# Side-chain requirements for a minibinder against a Cellvibrio DUF2383 protein

The surface covered by the binder is a largely helical, largely nonpolar strip of a DUF2383 domain-containing protein from Cellvibrio. The binder is a 70-residue miniprotein of three helices. Every structure and binding outcome described here is computed rather than measured.

Target sequence: MFHLLSDSEVALNELLVACRESIDHYEDAINLSENPVITDSFRKIAAARKPFINKLEEEIRQLGDLPSVPDPDKETSEMIMHHVGAAFTPDYTHELLAQRIEAEENIKYIIAQAHTTQPSETCVNLLNELHAHVEQTIKLFVAATKEIN

Starting binder sequence: SRRERLIREIVELLIEIAKRSDKNSERIAKVAVFIAEKLEKSPDISEETLENLVEQLRKLKEFVEERRRQ

Modelled complex:
């Protein structure tokens, strides 16, 4: 039987992909900064985000859809060019923080879009938990950016 | 193969950029090794993506050469 995708399924898969991309980028970014406080933060945030991946996958499967994965072409290209950029900048930490803040703001936007699809109460609770985690991450990085300057 | 030639060109472009980058040559050379290893282990990366990477690195090389003239 053909299953038609709902707006909620589409929005949740976009969120899942963005979260998976963020984890992959955080784990790669540990290699792009010489600031141990910042790389420790990247490691901790990636670890804290992984349980959200499992919960998002479960919600998507319950709606009758398959969890999506990031585009390997896009992800690899982005990581390569970040490594190239880091080679030209002795301390790439400032650029990494700016890039991660922008990515976290985008995840926040995707969460807001998912809410507009009127998802289940369980999904709303998950979205609110993820939003709080993302907000805390942005606040941490904004504060870190001010301390480095 | 075409894939192998594109990866080789990416690495060669990075080496050329490293030679033209007084302060950053060692770091760029390390990036070339990282990229070669990553691409060899990622057969799912399309030739179109490899071509786009080559083009971006050619533009970077031109930028580096232009800065040296100034």

The strip runs from target P72 and D73, past I80, M81 and V84, to A87 and F88. Each variant is compared with the parent sequence, the best design up to that point, and its mutations are kept only if predicted binding improves. Mutated positions always belong to the binder.

## 1. L39M/I45W

L39, in helix 2, rests on target I80, and I45, in the following loop, on target P72 and T76. Predicted affinity following L39M/I45W turns out much lower. No reliable complex emerges. The indole may be too bulky for this site, although the methionine could also contribute.

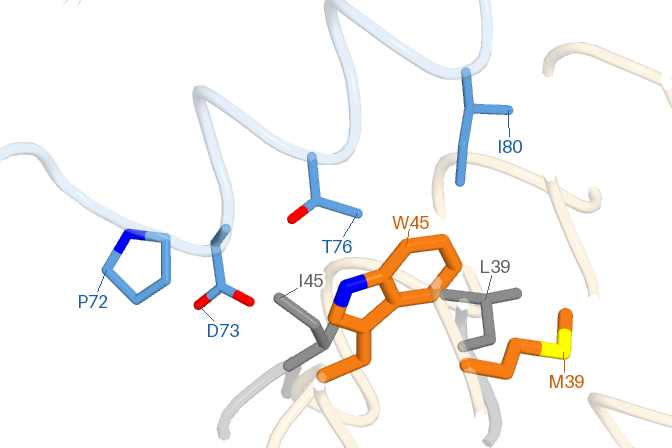
I45W and L39M on the earlier design's pose near target P72, D73, T76 and I80, with old side chains gray, new ones orange and target residues blue. Only one of the repeated predictions is pictured each time, with dashes for its possible hydrogen bonds; the text counts only contacts that most of the models share.

## 2. N24M/L53M

N24, in helix 2, touches target A87, while L53, in helix 3, lies against target I80 and M81. In silico, N24M/L53M should lower affinity sharply. The binder's placement becomes uncertain, so contacts cannot show which methionine is responsible.

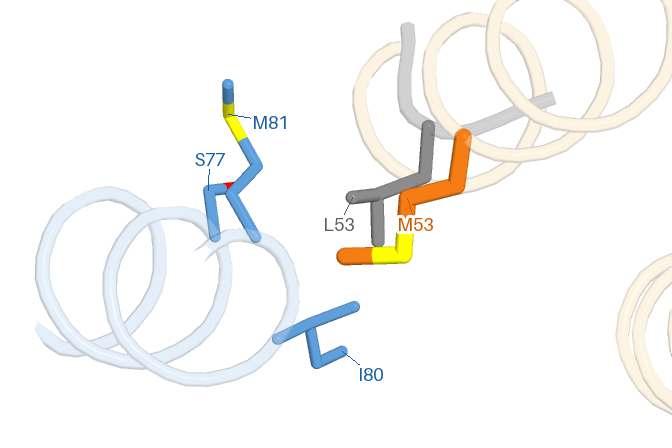
L53M beside target S77, I80 and M81.

## 3. R27E/F34N

In helix 2, R27 hydrogen-bonds to the backbone of target A87 and contacts A87 and P90, while F34 leans on target H83. The R27E/F34N variant is likely to bind far less avidly than the parent sequence. It has no dependable binding geometry. Glutamate cannot donate arginine's hydrogen bond and asparagine offers little nonpolar surface, so either could be at fault.

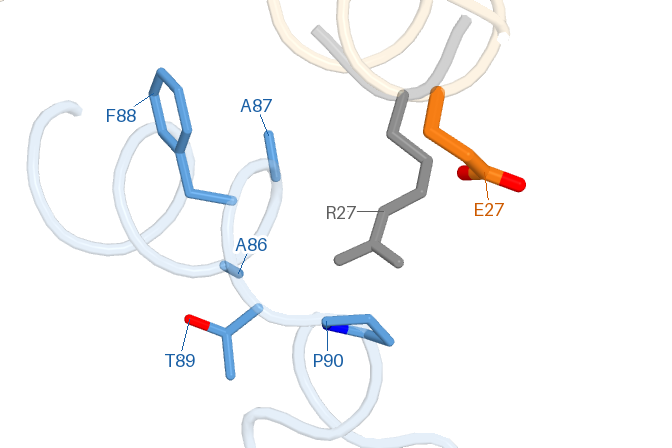
R27E on the earlier design's pose, near target A86 to P90.

## 4. L53H/V64P

Both positions lie in helix 3, L53 against target I80 and M81 and V64 against target F88. The prediction for L53H/V64P is that binding is steeply down. The complex is poorly defined. Proline lacks the amide hydrogen that a helix needs and is the likelier cause, though the mutations are not separated.

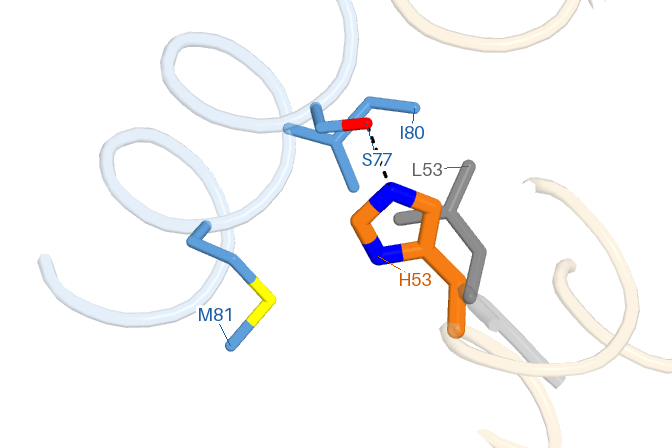
L53H beside target S77, I80 and M81.

## 5. L14Y/F34A

L14, in helix 1, only grazes target V84, and F34 contacts target H83. Relative to the parent sequence, modelled affinity following L14Y/F34A decreases. The binder shifts: Y14 meets target H83 and V84, while A34 just brushes target N31. Binder R27 trades target A87 for a salt bridge with target E34, and binder I28 leaves target F88. Moving aromatic bulk between the helices may unseat the binder.

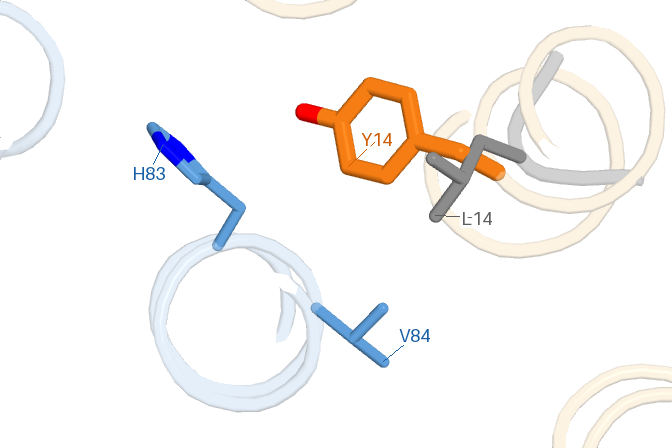
L14Y near target H83 and V84, with the old binder laid onto the new pose.

## 6. I45M/L53A

I45 covers target P72 and T76, and L53 covers target I80 and M81. Computed affinity following I45M/L53A turns out far lower. The binder finds no settled position. Alanine probably leaves target I80 poorly covered, and the long methionine may fit the loop badly.

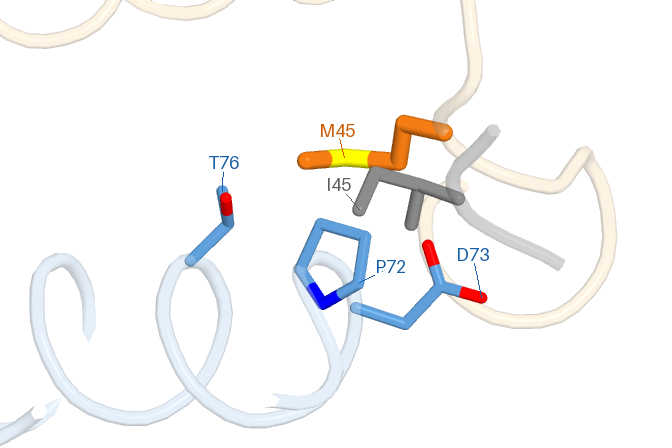
I45M beside target P72, D73 and T76.

## 7. D44N/Q56S

Loop residue D44 touches target P72, and Q56, in helix 3, touches target M81. In silico, D44N/Q56S should leave affinity about the same, and the parent sequence stands. N44 keeps its contact, whereas S56 hardly reaches target M81. Neither the aspartate's charge nor the glutamine's contact appears essential.

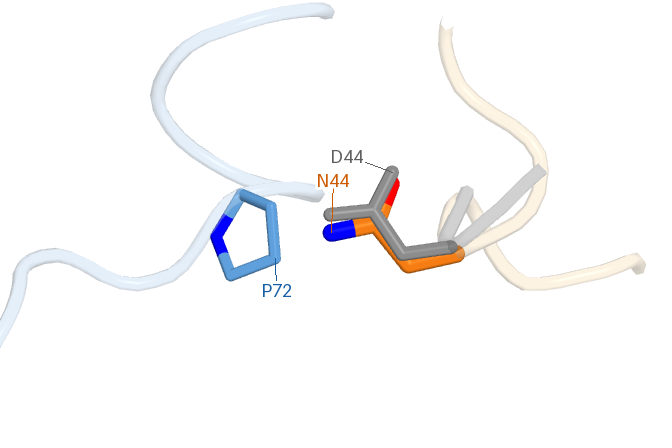
D44N beside target P72.

## 8. I45F/S46G

I45 sits on target P72 and T76, and its loop neighbour S46 hydrogen-bonds to target D73 through both backbone and side chain. The I45F/S46G variant is likely to bind much less avidly than the parent sequence. No trustworthy arrangement is obtained. Phenylalanine may crowd the site, while glycine removes a hydroxyl and probably loosens the loop.

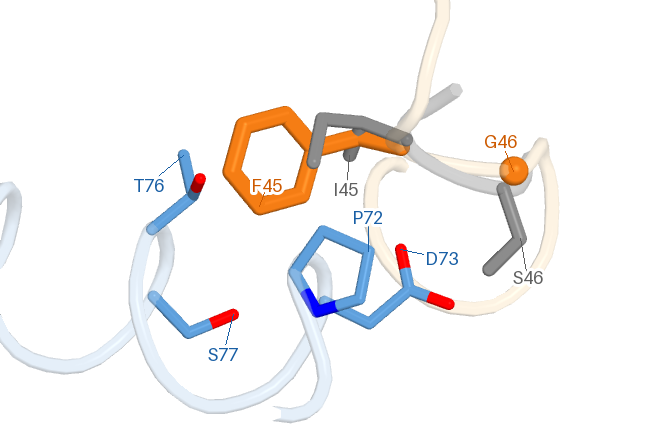
I45F and S46G on the earlier design's pose, near target P72, D73, T76 and S77.

## 9. I45V/Q56Y

I45 contacts target P72 and T76, and Q56 contacts target M81. For I45V/Q56Y, predicted binding is up, and this variant becomes the parent sequence. V45 retains target T76, and Y56 lies on target M81, which binder L53 no longer touches. Valine preserves a compact, β-branched shape, and an aromatic ring suits methionine, so either may account for the gain.

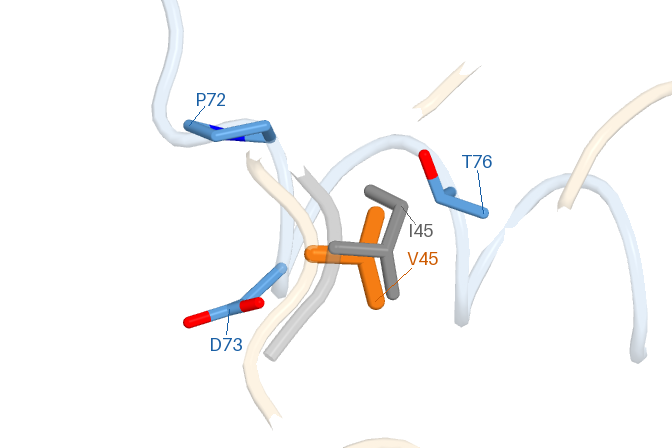
I45V beside target P72, D73 and T76.

## 10. L14M/L60E

L14 lies at the edge of target V84, and L60, in helix 3, meets target F88. Against the parent sequence, expected affinity following L14M/L60E decreases greatly. M14 now contacts target V84, but binder V31 loses it, and E60 has no lasting target partner. A charge in the nonpolar cluster around target F88 is a plausible cause.

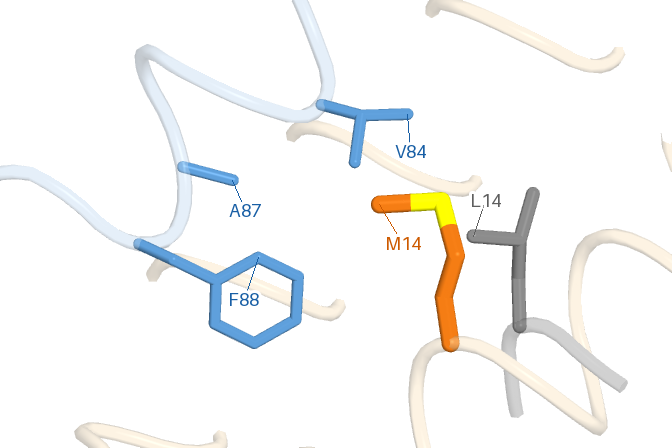
L14M near target V84, A87 and F88.

## 11. R27F/D44E

R27 touches target A87 and hydrogen-bonds to its backbone, while D44 touches target P72. Modelled affinity following R27F/D44E turns out much lower. E44 keeps its contact, and F27 reaches target L32, A87 and Y92 but cannot form the hydrogen bond. Binder I28 and V31 lose target F88 and V84, respectively, suggesting that the new packing comes at the expense of the central interface.

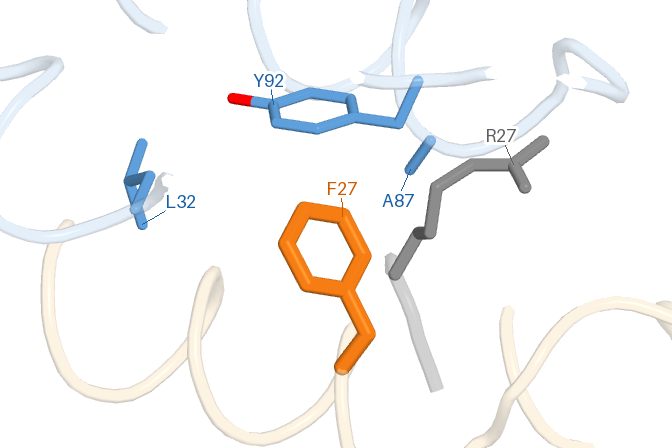
R27F near target L32, A87 and Y92, with the old binder laid onto the new pose.

## 12. A29V/S46T

A29, in helix 2, has no persistent target contact, and S46 hydrogen-bonds to target D73. In silico, A29V/S46T should raise affinity, and both mutations enter the parent sequence. T46 keeps the hydrogen bonds and adds packing against target D73, presumably through its methyl group. V29 remains off the interface, although an indirect effect is possible. Elsewhere, binder R27 gains target Y92, binder K30 pairs with target E34, and binder F34 moves from target H83 to D28.

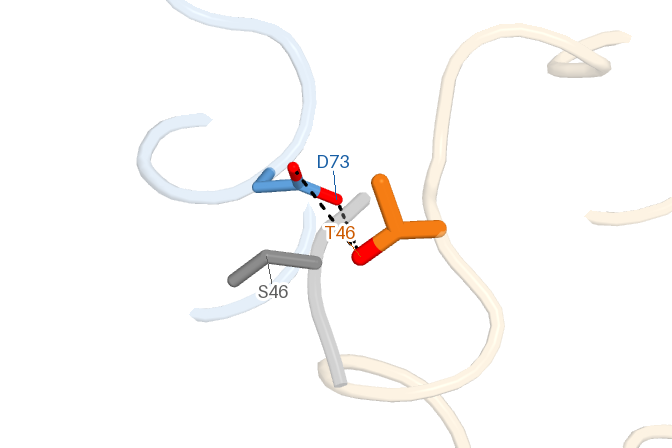
S46T beside target D73.

## 13. R27A/L60I

R27 now hydrogen-bonds to the backbone of target L32, forms a salt bridge with target E34 and contacts target A87 and Y92. L60 rests on target F88. The R27A/L60I variant is likely to bind far less avidly than the parent sequence. The model cannot place it with confidence. Losing arginine's network seems the larger change, though isoleucine's branching may also matter.

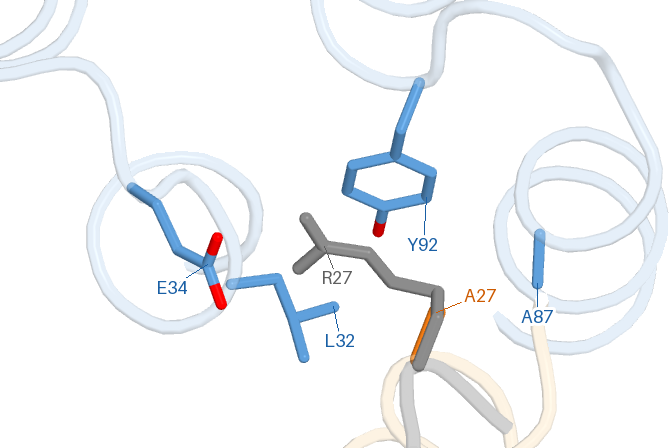
R27A on the earlier design's pose, near target L32, E34, A87 and Y92.

## 14. N24L/F34K

N24 only skims target A87, F88 and T89, whereas F34 lies against target D28, N31, L32 and M79. The forecast for N24L/F34K is that binding is sharply down. L24 gains target F88, but K34 merely grazes target H83. Binder I17 loses target F88, binder R27 loses target Y92, and binder K30 loses its salt bridge. Lysine probably cannot replace the ring's broad packing surface.

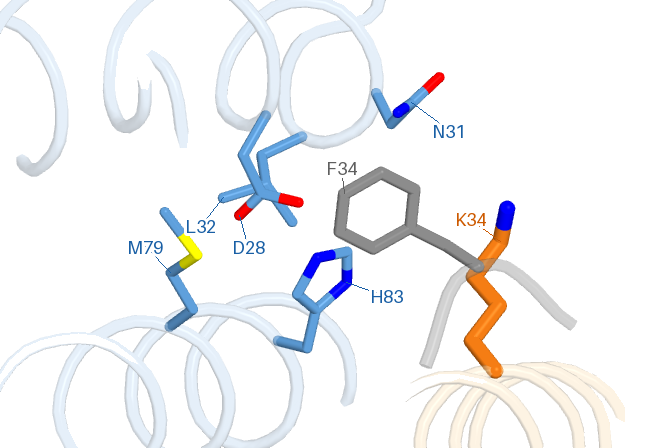
F34K near target D28, N31, L32, M79 and H83.

## 15. N24R/L53H

N24 has only marginal contact with target A87 to T89, and L53 touches target I80. Compared with the parent sequence, predicted affinity following N24R/L53H increases, and both mutations are kept. R24 hydrogen-bonds to the backbone of target A87 and lies along F88. H53 hydrogen-bonds to target S77 and contacts S77, I80 and M81. Binder I35 gains target M79 and binder Y56 gains target V84, while binder L39 leaves target I80.

Each new side chain combines packing with a hydrogen bond, which may explain the gain. The result also points to proline as the problem in variant 4, although the parent sequence differs.

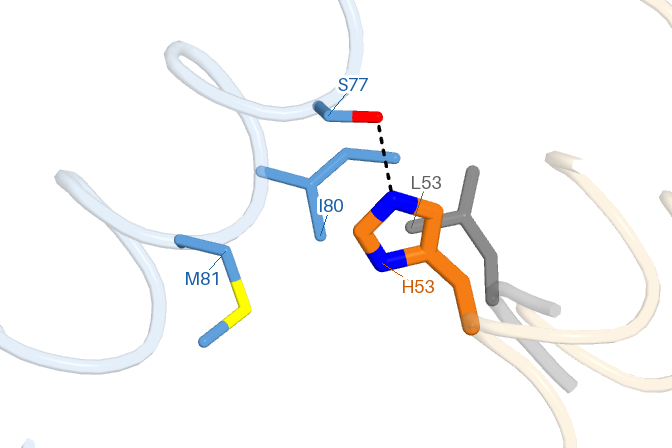
L53H beside target S77, I80 and M81.

## 16. F34E/Y56H

F34 covers target D28, N31, L32 and M79, and Y56 covers target M81 and V84. Computed affinity following F34E/Y56H turns out far lower. No credible complex is found. Glutamate removes the ring and may be repelled by target D28, while histidine's share is unknown.

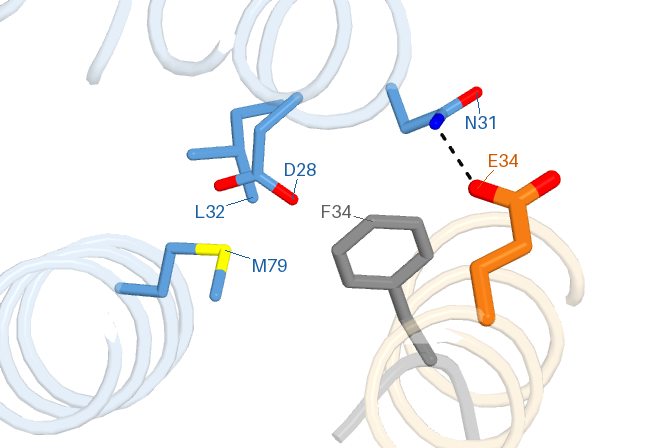
F34E near target D28, N31, L32 and M79.

## The resulting design

Variant 15 is the best overall. It carries N24R/A29V/I45V/S46T/L53H/Q56Y, has a confidently modelled interface and is predicted to bind far better than the starting design.

Final binder sequence: SRRERLIREIVELLIEIAKRSDKRSERIVKVAVFIAEKLEKSPDVTEETLENHVEYLRKLKEFVEERRRQ

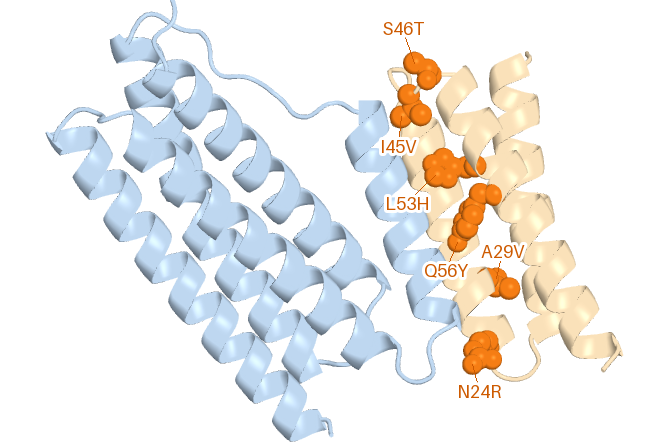
The whole final complex, with the target pale blue, the binder pale orange and side chains that differ from the start as orange spheres.

Because all mutations come in pairs, individual preferences remain inferences. The predictions favor a nonpolar core, with binder I17, I28, L60 and V64 around target F88, and binder V31 and I35 along target M79 to V84. Beside this core, they favor arginines at binder positions 24 and 27 that reach the target backbone, and phenylalanine at 34. Binder R27 and K30 pair with target E34, and binder K38 with target D28.

Toward the other end, the favored binder residues are a hydrogen-bonding histidine at 53 facing target S77, tyrosine at 56 over target M81, a small branched side chain at 45, and hydroxyls at 46 and 49 for target D73. The predictions argue against replacing binder R27 or F34, placing long or aromatic side chains at 45 or glycine at 46, enlarging 14, putting a charge at 60, or introducing proline into helix 3.